Designing a nanobody against LolB

The target is the outer-membrane lipoprotein LolB from Alteromonas. The site lies mainly on its beta strands, with a few loop residues, and mixes charged, polar and nonpolar side chains.

Target sequence: MQLRWIFLTLGLLLLSACSTLPSGPDTAVNLPAQLQALERVTHWKAQGKIAFRDSTQALSANLIWRTQQPEFHFRMTNLLGITLVDLQVTEQLSTLKSNDKTYTDTDPAELISRTTGWEIPVAQLLNWMKGLPGKGDKYSFTEQGLVDRLTPNCADCTNWQVNYDNYGDVEGVWLPHSLTLTQTDNPDTFIKIRIDRWTLN

Starting nanobody: EVQLLESGGGLVQPGGSLRLSCAASGRTISNFDLAWFRQAPGKERELVSEITDTGFTLYADSVKGRFTISRDNSKNTLYLQMNSLKPEDTAVYYCNAELPGTGGNEEYWGQGTLVTVSS

Folding the sequences together gives this model.
Amino acid sequence: MQLRWIFLTLGLLLLSACSTLPSGPDTAVNLPAQLQALERVTHWKAQGKIAFRDSTQALSANLIWRTQQPEFHFRMTNLLGITLVDLQVTEQLSTLKSNDKTYTDTDPAELISRTTGWEIPVAQLLNWMKGLPGKGDKYSFTEQGLVDRLTPNCADCTNWQVNYDNYGDVEGVWLPHSLTLTQTDNPDTFIKIRIDRWTLN
Amino acid sequence: EVQLLESGGGLVQPGGSLRLSCAASGRTISNFDLAWFRQAPGKERELVSEITDTGFTLYADSVKGRFTISRDNSKNTLYLQMNSLKPEDTAVYYCNAELPGTGGNEEYWGQGTLVTVSS
């Protein structure tokens, strides 16, 4: 009798311990101050997981992404720590290393597409990661005043839509810890990013 | 597990140079991403420079062209060459090592070394 209650109690505690993502602010955010803070973030490092899916393939990987604008380093590793993609972008050149081979291009998304077949819009995603709308972007807000959906306005945009969730306070700035990118004309295609740690400055 | 020890700090005049070293012990750090951070009195800690296990480097705008990060995996050591030093570079400099692919769970910090740039 009592042993079954112990197992049920332990099971409930284990379920509670699996919740790691932030739940966002409890009160309304001062949006002008938040937008100013986001504009000042020019260096960041994001560590977490990325998942890509389309009609023919699916992958998931550990992600480390660091930038000092406009330069960045994007790296995907599998669960064993083996590098799948190491993409280094300077102002003049993108360099991808995979399977002991090195490839270059001026467009990082083309480089990933040509070498892996994965359609990941890395350069556009760099701009979306902070939850800061660009010029002409359409967007909506949470009840607390943070961006929860963004439709990018770019000349060569695919029909991407970005949904943000799990905002956490990072060094005084509210940053999303979950991003879901979907193609509106191709809903089976999505990119999900879960950020376990942001590092600023 | 991994211990980091910075050295090479000191007092230098404006326009001078210093070379910082960070010796790692406990494990080989060749697979780690390495970085230098600094913290001036009354300010938040800030990134100075980082170098990945594959040799990619990033620099804070305030130090680009003056500072050079490098690593010597055979000596298990990270370096920072600091040239054309300014009073604004006065800070405690910290070494950082992080194992990529662990979600930030394997990160190590040194104790720091003081750099003072003053006439």
């Amino acid at each position: 009798m009592q042993l079954r209650w112990i197992f049920l109690t332990l099971g409930l505690l284990l379920l509670s311990a699996c919740s790691t993502l932030p739940s966002g602010p409890d009160t309304a955010v001062n949006l002008p101050a938040q937008l100013q803070a986001l504009e000042r973030v020019t260096h960041w490092k994001a560590q977490g997981k990325i998942a890509f899916r389309d009609s023919t393939q699916a992958l998931s990987a550990n992600l480390i992404w660091r930038t000092q604008q406009p330069e960045f380093h994007f790296r995907m590793t599998n669960l064993l720590g083996i590098t799948l993609v190491d993409l280094q972008v300077t102002e003049q050149l993108s360099t991808l290393k995979s399977n002991d081979k090195t490839y270059t291009d001026t467009d990082p998304a083309e480089l990933i597409s040509r070498t892996t077949g994965w359609e990941i819009p890395v350069a556009q995603l760099l701009n979306w990661m902070k939850g800061l709308p660009g010029k002409g972007d359409k967007y909506s807000f949470t009840e607390q005043g943070l961006v929860d959906r963004l439709t990018p306005n770019c000349a060569d945009c695919t029909n991407w839509q970005v949904n943000y969730d799990n905002y956490g306070d990072v060094e005084g700035v509210w940053l999303p810890h979950s991003l879901t990118l979907t193609q509106t004309d191709n809903p089976d295609t999505f990119i999900k990013i879960r950020i376990d740690r942001w590092t600023l400055n | 597990e991994v211990q980091l020890l910075e050295s090479g700090g000191g007092l230098v005049q404006p326009g001078g140079s210093l070379r910082l070293s960070c010796a790692a012990s406990g494990r080989t750090i060749s697979n780690f991403d390495l970085a230098w951070f600094r913290q001036a009195p009354g300010k938040e800690r800030e990134l100075v420079s980082e170098i990945t296990d594959t040799g990619f480097t990033l620099y804070a705008d305030s130090v680009k062209g003056r500072f050079t990060i490098s690593r010597d995996n055979s000596k298990n050591t990270l370096y920072l060459q600091m040239n054309s030093l300014k009073p604004e570079d006065t800070a405690v400099y910290y070494c950082n090592a992080e194992l990529p692919g662990t979600g930030g769970n394997e990160e190590y910090w040194g104790q720091g070394t003081l750099v003072t740039v003053s006439s």

Residues are numbered sequentially along each chain, without an antibody numbering scheme. All structures and binding outcomes here come from computation, and none is a measurement. Each variant carries one substitution in the binder and is compared with the parent sequence, the best design up to that point.

1. What does methionine in place of Thr54 do? The variant is predicted to bind much more weakly. Thr54, in CDR2, hydrogen-bonds to the target's Gln88. Methionine is longer and has no hydroxyl, which may explain the loss, although the variant's placement on LolB is too uncertain to show new contacts.

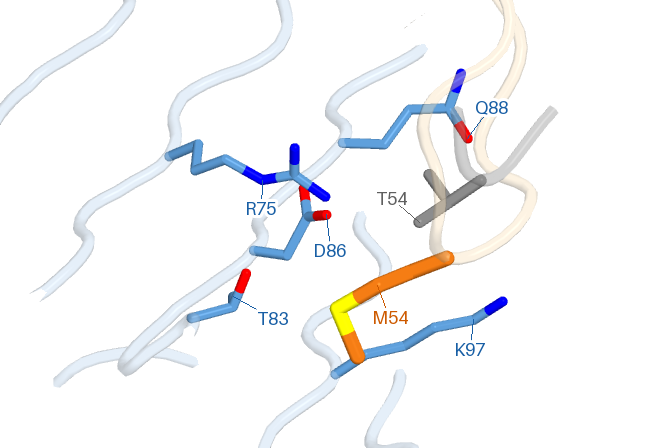
Methionine in place of Thr54 near the target's Arg75, Asp86 and Gln88, with the old side chain gray, the new one orange and target residues blue. Dashes in these pictures mark polar contacts in a single prediction; the text goes by what most predictions agree on, which may be fewer bonds.

2. How does phenylalanine fare in place of Thr52? It brings a large predicted loss. This CDR2 threonine rests against the target's Arg66 and His73. No dependable binding geometry emerges with phenylalanine, whose ring is possibly too bulky for that space.

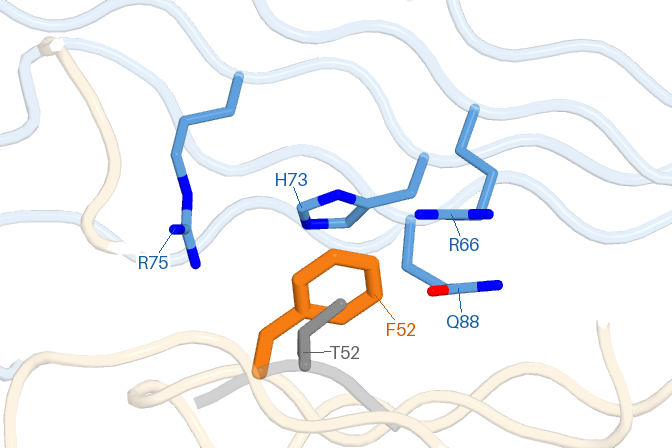
Phenylalanine in place of Thr52, with the target's Arg66, His73, Arg75 and Gln88.

3. What happens with histidine in place of Glu50? It is predicted to diminish binding. Glu50, also in CDR2, forms a salt bridge with the target's Arg66, lies against it, and hydrogen-bonds to the target's His43. The new complex is uncertain, but a mostly neutral histidine would be unable to keep that charge pairing.

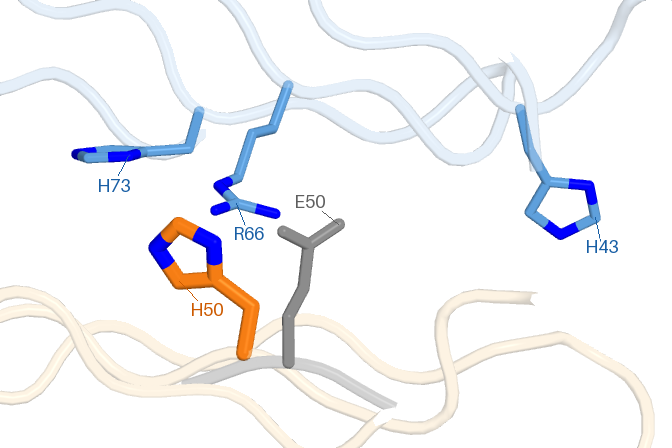
Histidine in place of Glu50, with the target's His43, Arg66 and His73.

4. What about asparagine in place of Thr52? The variant is predicted to bind worse, and its position on LolB is unresolved. Asparagine is close to threonine in size, so bulk is probably not the only issue here. Threonine's branched, partly nonpolar shape may fit the target's Arg66 and His73 better than an amide does.

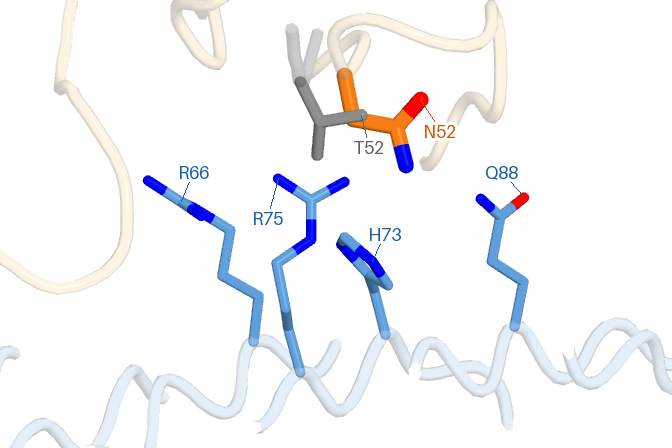
Asparagine in place of Thr52, with the target's Arg66, His73, Arg75 and Gln88.

5. How does tyrosine do in place of Thr52? It is computed to be strongly unfavorable, again without a reliable arrangement of the two proteins. Tyrosine has a hydroxyl, as threonine does, but at the far end of a ring. As with phenylalanine, crowding against the target's Arg66 and His73 is a plausible cause.

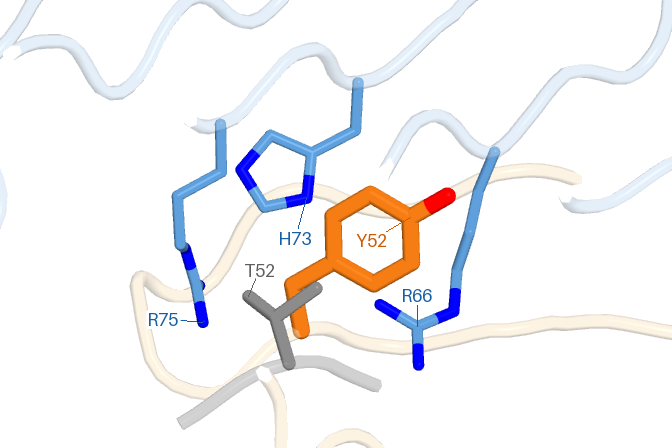
Tyrosine in place of Thr52, with the target's Arg66, His73 and Arg75.

6. What follows from tyrosine in place of Asp33? The variant is predicted to bind more weakly. Asp33, in CDR1, makes salt bridges with the target's Arg66 and Arg75. Tyrosine's contacts cannot be trusted, but trading a small acid for a large neutral ring likely suits this positive patch poorly.

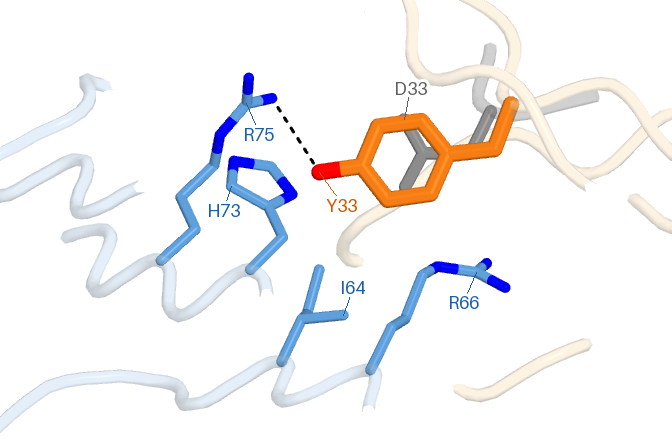
Tyrosine in place of Asp33, with the target's Ile64, Arg66, His73 and Arg75.

7. What is the effect of aspartate in place of Glu98? It is predicted to boost binding, and the variant becomes the parent sequence. Both acids at this CDR3 position form a salt bridge with the target's Lys45 and a hydrogen bond with its Gln47, so the contacts do not explain the gain. A shorter side chain may give up less freedom of movement on binding.

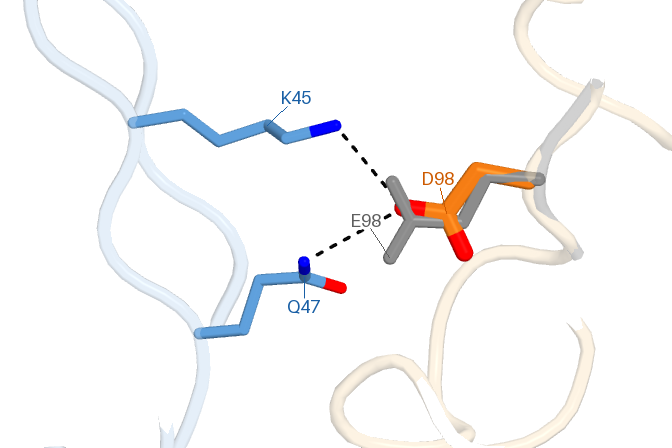
Aspartate in place of Glu98, with the target's Lys45 and Gln47.

8. How does glutamine fare in place of Thr54? The variant is predicted to bind far worse and cannot be placed with confidence. In the current parent sequence, Thr54 only grazes the target's Arg75, Asp86 and Gln88. Glutamine can hydrogen-bond and methionine hardly does, yet both bring large predicted losses, suggesting that their extra length is the problem.

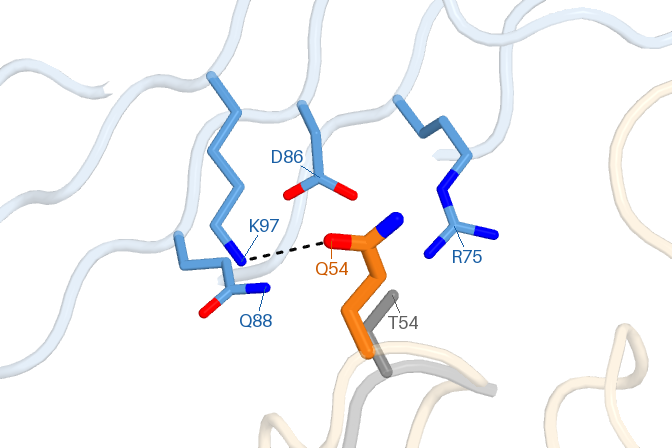
Glutamine in place of Thr54, with the target's Arg75, Asp86, Gln88 and Lys97.

9. What does glutamine in place of Asp98 do? The result is a predicted loss. Glutamine keeps the hydrogen bond to the target's Gln47 but not the salt bridge to its Lys45, which now pairs with the binder's Glu50. The binder's Leu58 also loses touch with the target's Glu71. Charge seems useful at position 98, though length changes here too.

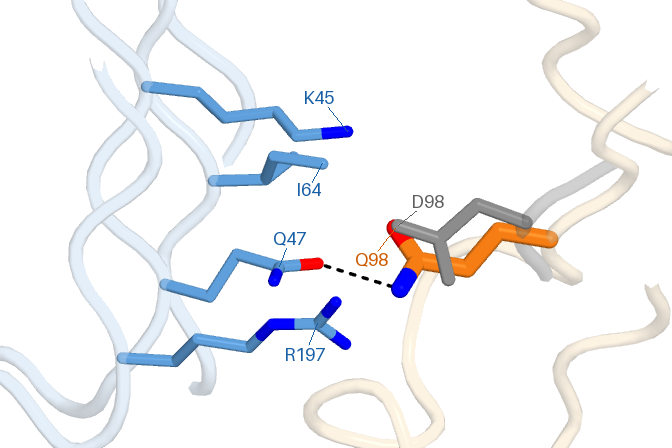
Glutamine in place of Asp98, with the target's Lys45, Gln47, Ile64 and Arg197.

10. What happens with leucine in place of Pro100? The variant is predicted to bind more tightly and is carried forward, together with Asp98. Proline, in CDR3, only brushes the target's Arg75, while leucine lightly meets both that residue and the target's Ile64. The binder's Asp33 also gains a salt bridge with the target's Lys45. Added nonpolar contact or a less constrained loop could be responsible.

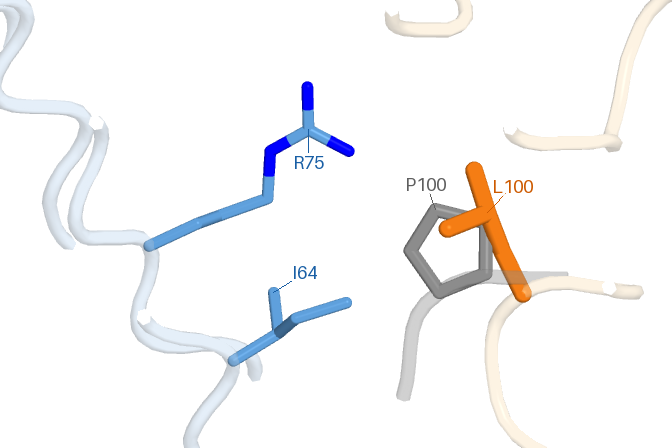
Leucine in place of Pro100, with the target's Ile64 and Arg75.

11. What about asparagine in place of Gly104? It is predicted to diminish binding sharply. The backbone of this CDR3 glycine hydrogen-bonds to the target's Gln47 and Arg197, whereas asparagine makes no lasting contact. The binder's Asp98 gains a salt bridge with Arg197 but loses its bond to Gln47. Glycine probably allows a close approach or a loop shape that a side chain disturbs.

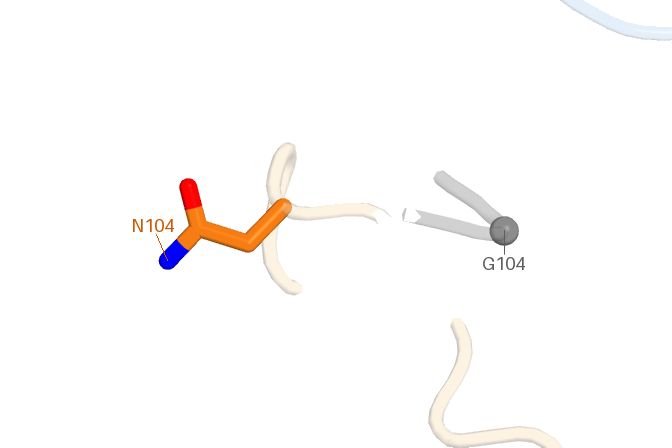
Asparagine in place of Gly104, with the old binder overlaid on the new pose and no target residue near enough to draw.

12. How does leucine do in place of Phe56? It is computed to be unfavorable. The CDR2 phenylalanine lies against the target's Phe72, His73 and Gln88. With leucine the binder shifts, and this position meets the target's Asp86, Leu87, Gln88, Thr95 and Lys97. The binder's Asp33 trades its salt bridges to the target's Lys45 and Arg66 for one to Arg75. The flat ring may help hold the whole binder in position.

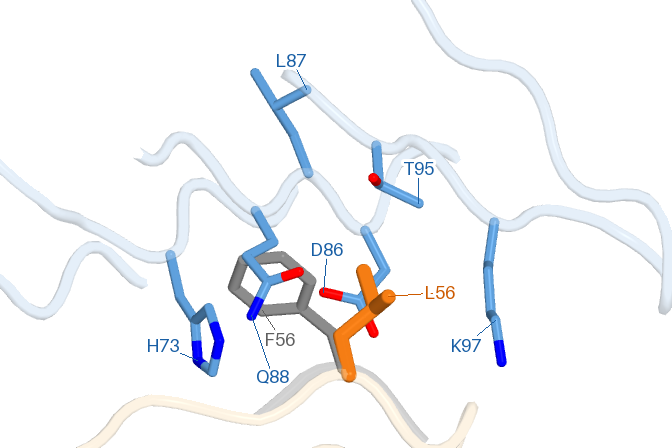
Leucine in place of Phe56, with the old binder overlaid on the new pose and target residues including His73, Gln88 and Lys97.

13. What follows from isoleucine in place of Thr52? Predicted binding is about the same, so threonine stays. In this parent sequence threonine leans on the target's Arg66, and isoleucine keeps that contact while also reaching its His73. Unlike phenylalanine, tyrosine and asparagine, both branch at the beta carbon, which suggests that shape matters more than the hydroxyl.

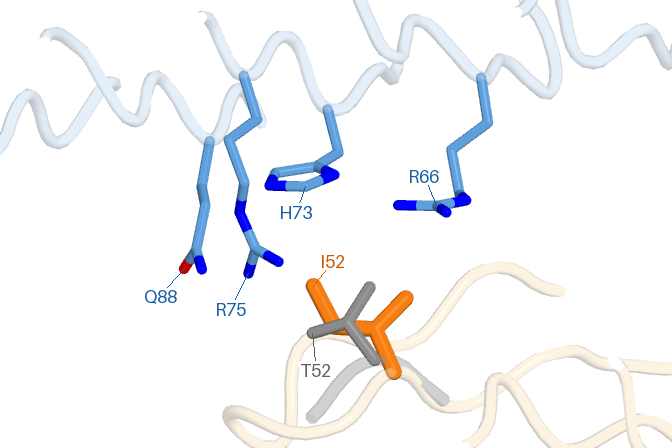
Isoleucine in place of Thr52, with the target's Arg66, His73, Arg75 and Gln88.

14. What is the effect of tyrosine in place of Glu50? The variant is predicted to bind much worse. Glu50 has salt bridges with the target's Lys45 and Arg66. Tyrosine forms neither, though it sits against the target's Arg66 and His73 and hydrogen-bonds to the latter. The binder's Asp33 loses the same salt bridges, pairing with the target's Arg75 instead. The new contacts apparently cannot make up for the disrupted charge network.

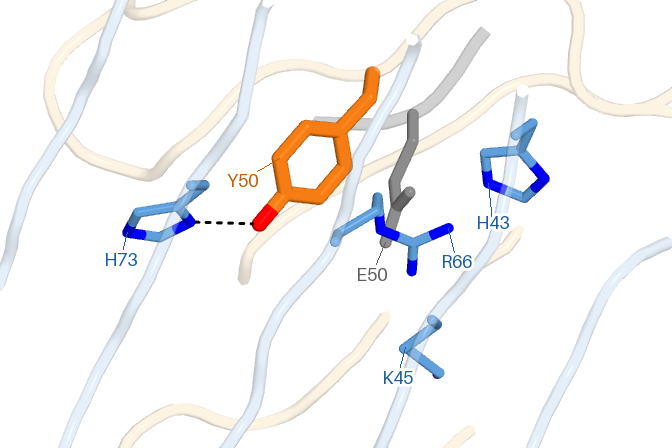
Tyrosine in place of Glu50, with the target's His43, Lys45, Arg66 and His73.

15. How does asparagine fare in place of Leu58? It brings a large predicted loss. Leu58, in CDR2, nestles against the target's Arg66, Thr67, Gln68 and Glu71. These residues are polar, but their carbon atoms offer a surface that leucine can cover. A polar amide probably does this poorly, although the variant yields no trustworthy complex to inspect.

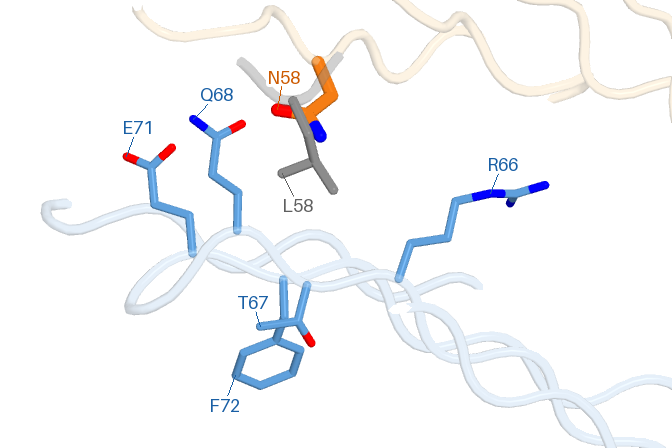
Asparagine in place of Leu58, with the target's Arg66, Thr67, Gln68 and Glu71.

16. What does glutamine in place of Glu107 do? The variant is predicted to bind better and becomes the parent sequence. This CDR3 position gives up a salt bridge with the target's Arg197 for glancing contact with its Gln47, Arg197 and Thr199, which does not explain the gain. Changes elsewhere may: the binder's Phe37 meets the target's Asn201, its Arg45 pairs with the target's Glu171, and its Thr52 hydrogen-bonds to the target's His73. The binder's Glu50, however, loses its salt bridge to the target's Arg66.

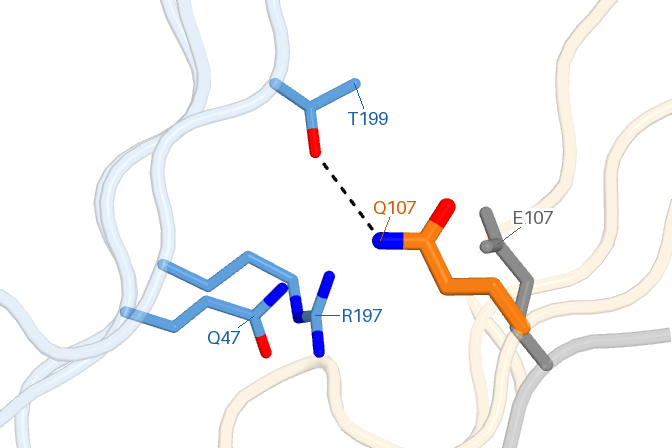
Glutamine in place of Glu107, with the target's Gln47, Arg197 and Thr199.

17. What happens with tryptophan in place of Glu50? The variant is predicted to bind far more weakly. Tryptophan presses against the target's Trp44, Lys45 and Arg66 but forfeits glutamate's salt bridge to Lys45. The pairing of the binder's Arg45 with the target's Glu171 also disappears. Like histidine and tyrosine, it replaces an acid with a ring, so lost charge and added bulk could both contribute.

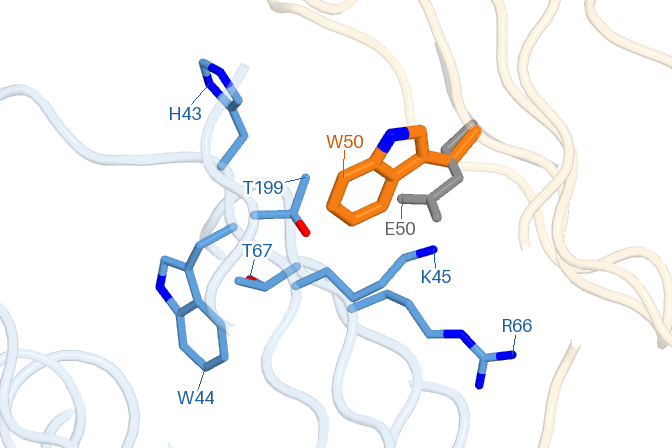
Tryptophan in place of Glu50, with target residues including Trp44, Lys45 and Arg66.

The best design overall is variant 16, which carries Asp98, Leu100 and Gln107, all in CDR3. It is predicted to bind much more tightly than the starting nanobody, and its interface is modelled with confidence.

Final sequence: EVQLLESGGGLVQPGGSLRLSCAASGRTISNFDLAWFRQAPGKERELVSEITDTGFTLYADSVKGRFTISRDNSKNTLYLQMNSLKPEDTAVYYCNADLLGTGGNEQYWGQGTLVTVSS

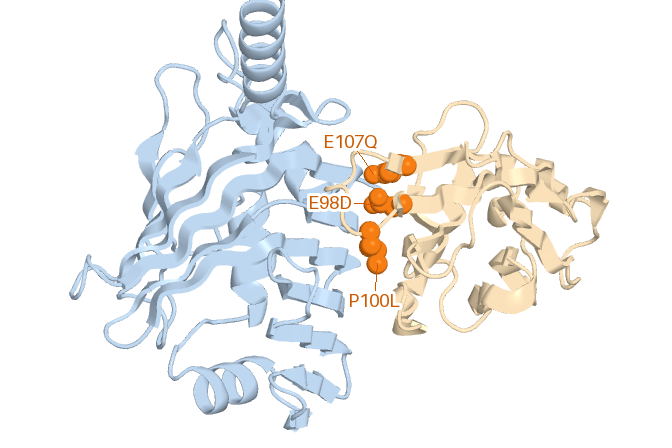
The final complex, with the target pale blue, the binder pale orange and the side chains that differ from the start as orange spheres.

What does this target want from a binder? The predictions favor acids facing its Lys45, Arg66 and Arg75, supplied by the binder's Asp33, Glu50, Asp53 and Asp98. Not every salt bridge helps, since neutral glutamine is preferred at binder position 107, near the target's Arg197.

Around these charges, the predictions favor an aromatic ring at binder position 56, leucine at 58 and 100, a beta-branched side chain at 52, threonine at 54, and glycine at 104 with its backbone bonded to the target. The framework also takes part, though no variant tests it: the binder's Phe37, Arg45 and Leu47 meet the target's His43, Glu171 and C-terminal end, and its Lys64 pairs with the target's Glu71 and Glu91.

On the same predictions, the changes to avoid in the binder are rings at 33, 50 or 52, long side chains at 54, leucine at 56, glutamine at 98, and asparagine at 52, 58 or 104.